Mutating a minibinder against FeoA

The surface that this binder covered on FeoA, a ferrous iron transport protein from Sphingomonadales, spanned several strands, their neighbouring loops and the side of a helix. It mixed nonpolar patches with positively charged arginines.

Target sequence: MRLSDLPLRKAAHISEIDWSSLGEAEAKRLRELGFDEGVAIEALHSGSFFSRDPIAFRVGRMTVAIRRAQASAIRVALA

Starting binder, 73 residues: SNNLVPIFIESPDREILEKVIKDLASQGKLKRGLIMPLLDKDGDDIVALLIKEKLDEAVKKVLRKYGFKVEDQ

This is the structural model for those sequences.
Amino acid sequence: MRLSDLPLRKAAHISEIDWSSLGEAEAKRLRELGFDEGVAIEALHSGSFFSRDPIAFRVGRMTVAIRRAQASAIRVALA
Amino acid sequence: SNNLVPIFIESPDREILEKVIKDLASQGKLKRGLIMPLLDKDGDDIVALLIKEKLDEAVKKVLRKYGFKVEDQ
């Protein structure tokens, strides 16, 4: 399933990242933040920020906010 | 498990995010503020504000004080 569709508080791991669908800066930041195949991930909080709707994720041992459009480039498998 | 309302705000100035957290916490309105990196921009931070119970006028007043737009109703 896509990361953008992962229910809150469901444990999953990254199965695939569509690097080619991301901008160069976004791809660089995902790598710097430790996104990779096999990394544990969980959706923590979802909400609106006026005209945006970011989602907070636990990725390994850190927390990161990703907008829904960019989260759709990442696939996950449930644990 | 409790009545928490997650609100996201973002700023290129981390000090503003910290001031919002401190102000809301001092009024007893905040369970937690979680400052985290945002993928969209290099170096920008976002905070998830976990508001207790509801987004009331006291919370909205703090958000407007620090320059965040909050709709009335």

At the outset, the binder's second strand ran alongside the target strand bearing Ala65, while its first and third strands reached toward the target's His45 and Pro54. Each trial made one mutation in the parent sequence, meaning the best binder up to that point. All structures and binding changes here were computed, and none was measured.

Trial 1. With tyrosine in place of Leu39, predicted affinity for the target fell sharply. From the binder's second strand, leucine had packed against the target's Arg29, Leu30, Ile66 and Gln70 and formed a backbone hydrogen bond with Ala65. The variant had no reliable pose, but the site probably suited leucine's shape better than a long, hydroxyl-tipped ring.

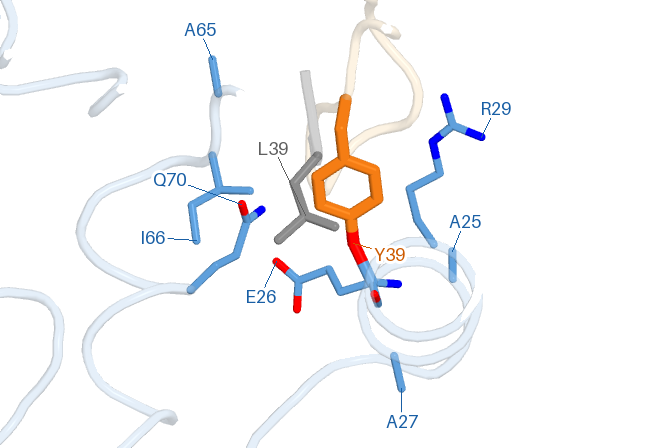
Tyrosine in place of Leu39 near the target's Arg29, Ala65, Ile66 and Gln70, with the old side chain gray, the new one orange and target residues blue. Each close-up shows one of several predicted models, with close polar atoms joined by dashes; the description keeps to bonds found in a majority of the models.

Trial 2. The variant with leucine in place of Ile46 was predicted to bind more tightly than the parent sequence. On the third strand, isoleucine had rested on the target's Pro54 and Ala65, whereas leucine only grazed Arg67. Contact with the target's Ile66 passed from the binder's Leu39 to Leu38. These shifts did not clearly explain the gain. The mutation was carried forward.

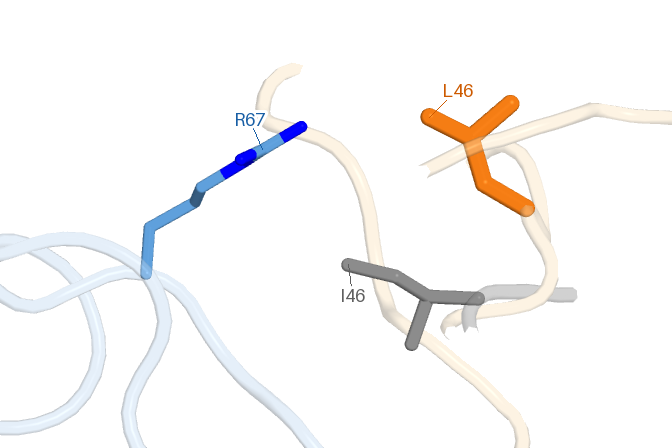
Leucine in place of Ile46 near the target's Arg67, with the old binder laid onto the new pose.

Trial 3. Compared with the parent sequence, the binder carrying isoleucine in place of Phe8 showed a large loss of predicted affinity. This first-strand ring had lain across the target's His45, Ser46, Gly47, Pro54 and Ala56. The variant could not be placed with confidence, suggesting that a smaller, branched side chain could not cover that broad patch.

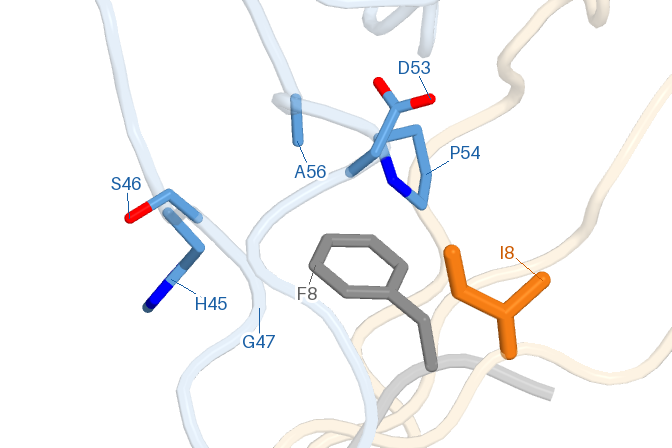
Isoleucine in place of Phe8, overlaid on the earlier pose beside the target's His45, Pro54 and Ala56.

Trial 4. With asparagine in place of Leu38, computed affinity dropped steeply. Leucine, on the second strand, had touched the target's Pro54, Ala65, Ile66 and Arg67. No dependable pose emerged. An amide pressed against this largely nonpolar surface would plausibly give up water without finding new hydrogen-bond partners.

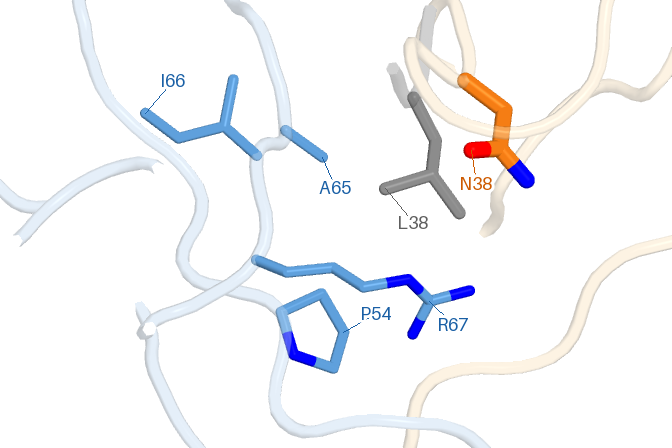
Asparagine in place of Leu38, with the target's Pro54, Ala65, Ile66 and Arg67.

Trial 5. The variant with methionine in place of Lys41 was predicted to bind far less tightly than the parent sequence. This loop lysine had only brushed the target's Glu26, Arg67 and Gln70, and the variant's placement was uncertain. Losing a charge near Glu26 may have mattered, but such light contacts hardly explained so large a loss.

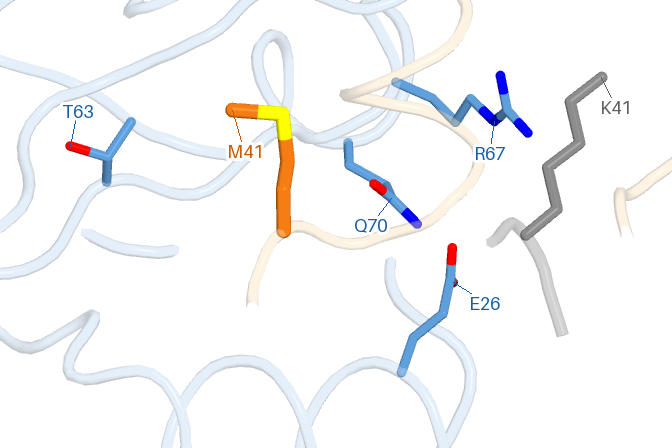
Methionine in place of Lys41, overlaid on the earlier pose near the target's Glu26, Arg67 and Gln70.

Trial 6. Relative to the parent sequence, the binder carrying arginine in place of Ile7 lost much of its predicted affinity. Isoleucine, on the first strand, had leaned on the target's Phe50. No convincing complex was found, perhaps because a long, charged side chain disturbed a position suited to compact, nonpolar ones.

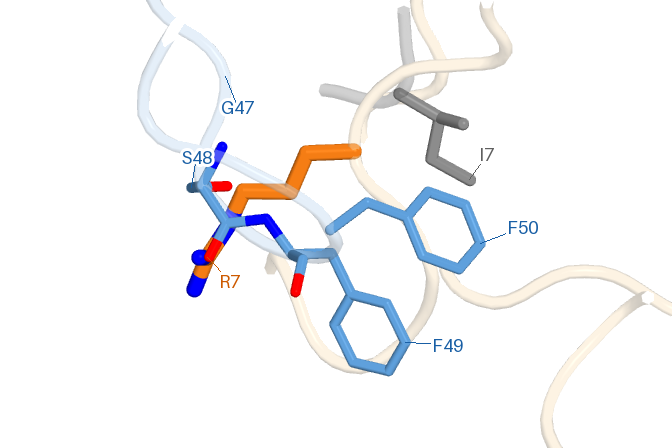
Arginine in place of Ile7, overlaid on the earlier pose by the target's Ser48, Phe49 and Phe50.

Trial 7. With proline in place of Asn2, predicted affinity went up. Neither residue, in the loop at the start of the binder, kept steady contact with the target, although the binder's Leu39 gained packing against the target's Leu33. Proline restricts backbone motion, but any link to that distant contact was unclear. This variant became the parent sequence.

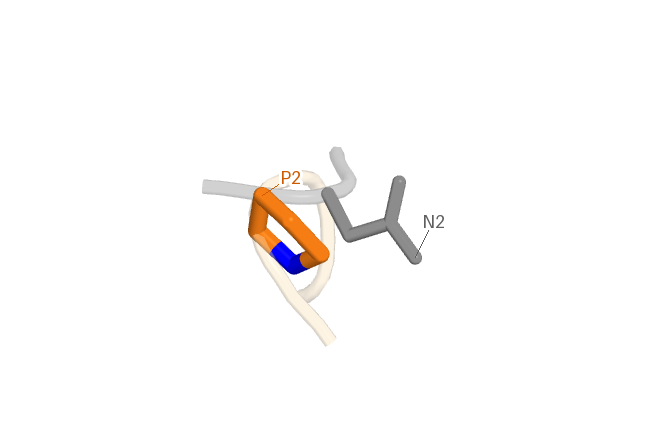
Proline in place of Asn2, with no target residue close enough to draw.

Trial 8. The variant with valine in place of Ile7 was predicted to bind about as tightly as the parent sequence. By now isoleucine barely reached the target's Ser48 and Phe50, and valine made no lasting contact. Taken with the arginine result, this suggested that a branched, nonpolar character mattered more than reach. Isoleucine stayed.

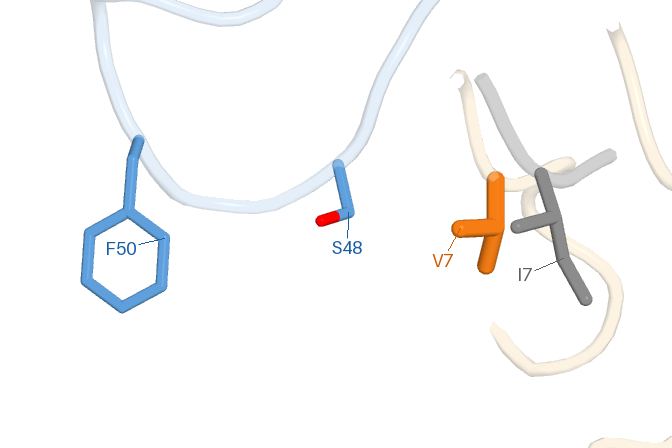
Valine in place of Ile7, beside the target's Ser48 and Phe50.

Trial 9. Against the parent sequence, the binder carrying tyrosine in place of Asp40 showed a severe loss of computed affinity. This second-strand aspartate had formed a salt bridge with the target's Arg67 and a backbone hydrogen bond to Gln70. Tyrosine merely packed on Arg67, though the binder's Leu39 regained contact with the target's Ile66. A small, acidic residue seemed better suited to these polar neighbours.

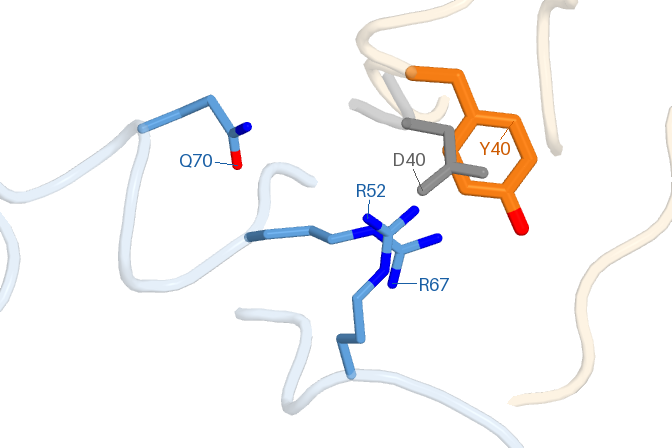
Tyrosine in place of Asp40, with the target's Arg52, Arg67 and Gln70.

Trial 10. With alanine in place of Gly33, predicted affinity held roughly steady. Neither residue engaged the target from this loop. The binder's Met36 picked up contact with the target's Val64, while its Phe8 lost contact with the target's His45. The added methyl group appeared tolerable but brought no clear benefit, and glycine remained.

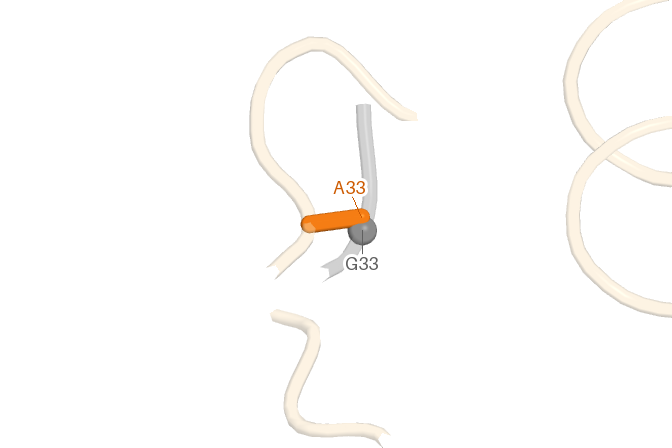
Alanine in place of Gly33, with no target residue within drawing range.

Trial 11. The variant with tyrosine in place of Leu63 was predicted to bind much more weakly than the parent sequence. This position on the binder's second helix made no steady target contact with either side chain, so the interface offered no explanation. The larger ring may have disrupted the binder's own packing.

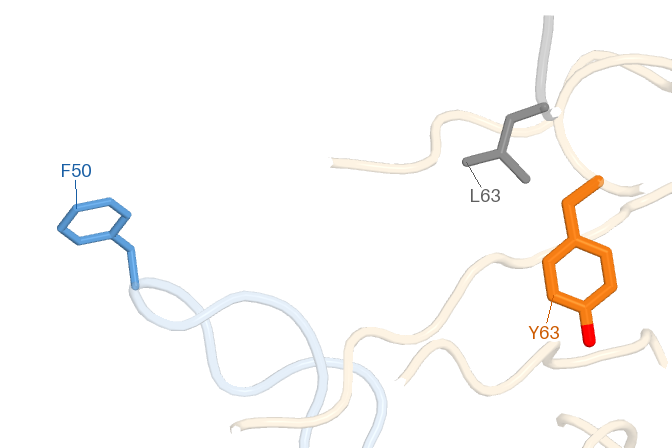
Tyrosine in place of Leu63, with the target's Phe50.

Trial 12. Compared with the parent sequence, the binder carrying alanine in place of Leu38 showed a gain in predicted affinity. Leucine had touched the target's Ala65, Ile66 and Arg67, while alanine touched only Ala65. The binder's Glu10 now packed on the target's Pro54, and its Leu39 traded contacts with the target's Gln70 for a backbone hydrogen bond to Arg67. The binder's Asp40 lost its salt bridge, so that pairing was apparently dispensable. Unlike asparagine, alanine may have let the strand settle without burying a polar group. The mutation was kept.

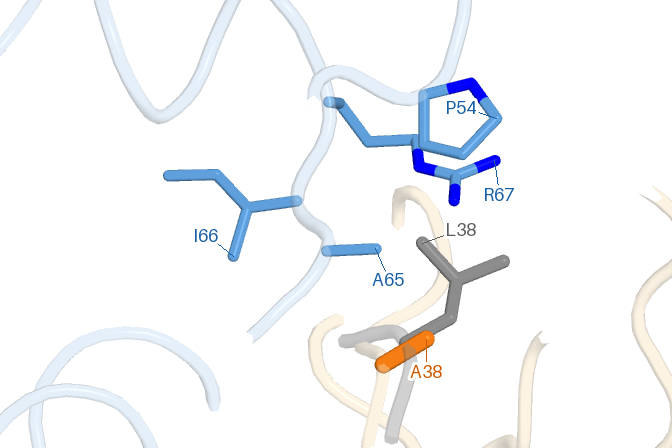
Alanine in place of Leu38, with the target's Pro54, Ala65, Ile66 and Arg67.

Trial 13. With glutamine in place of Leu34, modelled affinity fell a long way. This second-strand leucine had just skimmed the target's Thr63, and glutamine made no steady contact. The binder's first strand shifted: Pro6 and Phe8 found new partners, but Val5, Pro6 and Ile7 lost their hold on the target's Phe49 and Phe50. Leucine may have helped indirectly, by supporting the binder's sheet.

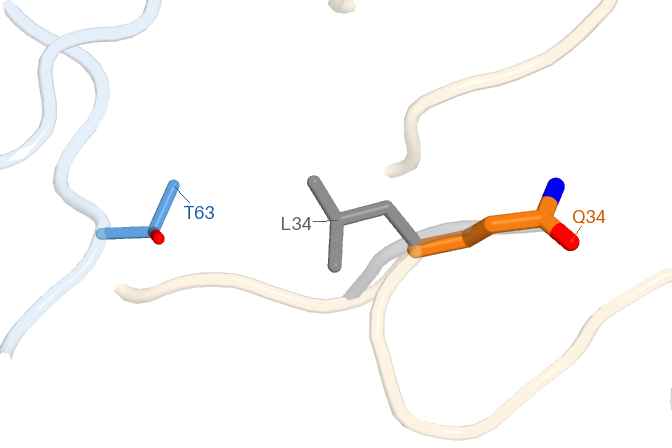
Glutamine in place of Leu34, near the target's Thr63.

Trial 14. The variant with methionine in place of Ala48 was predicted to bind far less tightly than the parent sequence. From the third strand, alanine had scarcely touched the target's Ala65, whereas methionine packed on both Pro54 and Ala65. The binder's Phe8 gained contact with the target's Ser46, but Pro6 and Phe8 lost their backbone hydrogen bonds to the target's Phe49 and Ser48. The extra bulk probably pushed the first strand away from that loop.

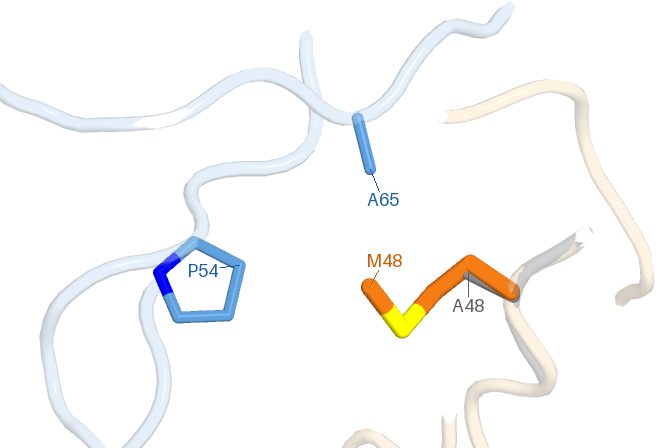
Methionine in place of Ala48, with the target's Pro54 and Ala65.

Trial 15. Relative to the parent sequence, the binder carrying proline in place of Leu39 showed a loss of predicted affinity. Proline still reached the target's Arg29, Leu33 and Arg67 and added a backbone hydrogen bond to Gln70. However, it lost the packing on Leu30 and, lacking an amide hydrogen, the backbone bond with Ala65. The binder's Phe8 and Glu10 also shed contacts. As with tyrosine, leucine's fit seemed hard to reproduce.

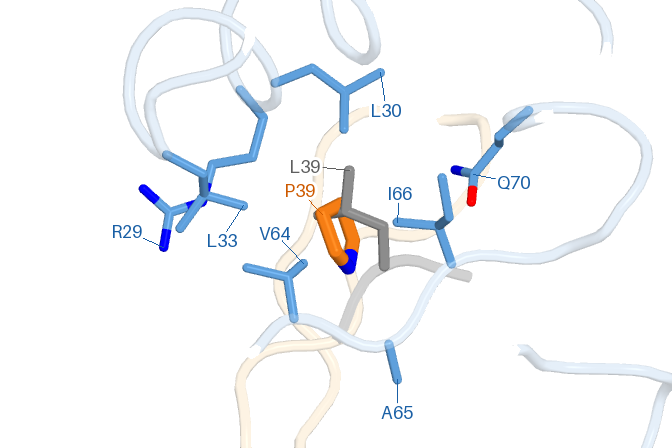
Proline in place of Leu39, with the target's Arg29, Leu30, Leu33 and Ala65.

Trial 16. With glutamate in place of Leu50, computed affinity declined sharply. Both side chains packed on the target's His45 from the third strand, and glutamate added a hydrogen bond. Yet the binder's Val5 and Pro6 let go of the target's Phe49, and its Phe8 stopped packing on the target's Ser48. One polar bond apparently could not repay the cost of putting a charge at this packing site.

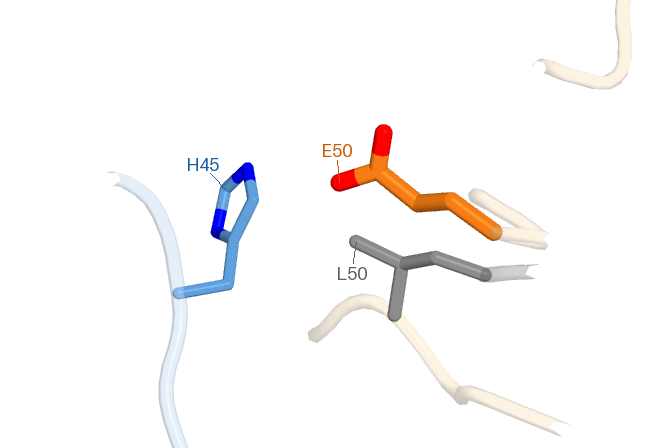
Glutamate in place of Leu50, beside the target's His45.

Trial 17. The variant with threonine in place of Pro37 was predicted to bind much less tightly than the parent sequence. Proline, on the second strand, had packed on the target's Leu33 and shared a backbone hydrogen bond with Ala65. The variant's pose was unreliable, suggesting that the rigid, nonpolar ring had helped align the two strands.

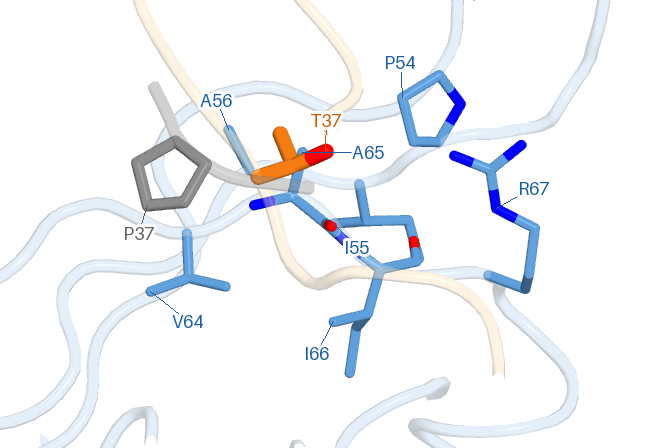
Threonine in place of Pro37, overlaid on the earlier pose by the target's Val64, Ala65 and Ile66.

Trial 18. Against the parent sequence, the binder carrying leucine in place of Asp40 showed a large drop in predicted affinity. Aspartate's remaining contact had been a backbone hydrogen bond to the target's Gln70, and the variant gave no trustworthy pose. Since tyrosine had also fared badly, aspartate may have contributed through local backbone shape or general attraction to nearby arginines.

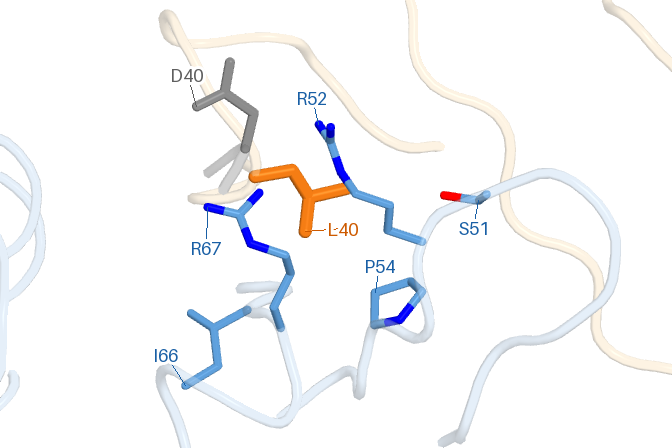
Leucine in place of Asp40, with the target's Arg52, Pro54, Ile66 and Arg67.

Trial 19. With lysine in place of Pro37, expected affinity fell steeply. The variant could not be confidently positioned, leaving no evidence that proline's contacts with the target's Leu33 and Ala65 survived. Like threonine, lysine added polarity and removed the ring's backbone constraint, and either change could have been responsible.

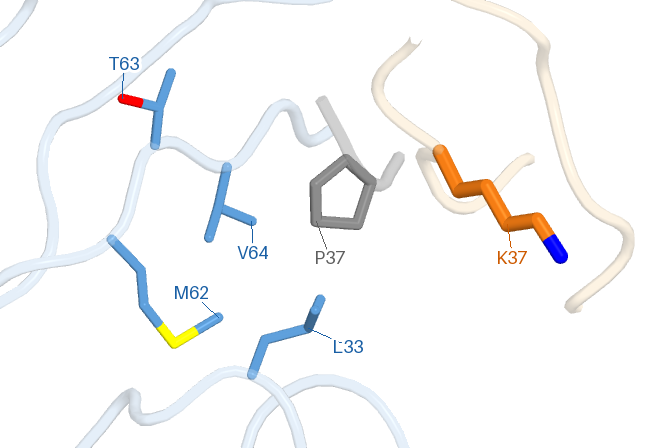
Lysine in place of Pro37, with the target's Leu33, Met62, Thr63 and Val64.

The best design came from trial 12 and carried proline in place of Asn2, alanine in place of Leu38 and leucine in place of Ile46. It was predicted to bind far more tightly than the starting binder, with a confidently modelled interface.

Final binder: SPNLVPIFIESPDREILEKVIKDLASQGKLKRGLIMPALDKDGDDLVALLIKEKLDEAVKKVLRKYGFKVEDQ

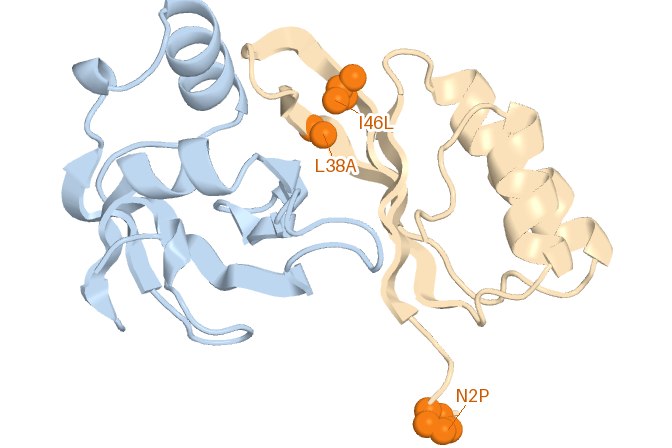
The whole final complex, with the target pale blue, the binder pale orange and side chains that differ from the start as orange spheres.

For this target, the predictions favored a binder strand paired with the target's Ala65, with rigid proline at binder position 37, small nonpolar alanine at 38 and leucine at 39 against the target's Arg29, Leu30 and Leu33. They also favored an aromatic ring at binder position 8 over the target's His45, Pro54 and Ala56, a compact nonpolar residue at 7, and close first-strand contact with the target's Ser48 to Phe50. The binder's Met36 supplied further packing, and its Glu10 and Asp45 formed salt bridges with the target's Arg67 and Arg29, respectively, though none of the three was tested.

Elsewhere in the binder, the predictions favored retaining Asp40, Lys41, a small residue at 48 and leucines at 34, 50 and 63, along with the new Pro2 and Leu46. They disfavored polar or charged replacements at nonpolar positions, large hydrophobic residues at 40, and any mutation whose new local contact came at the expense of the first strand's hold on the target loop.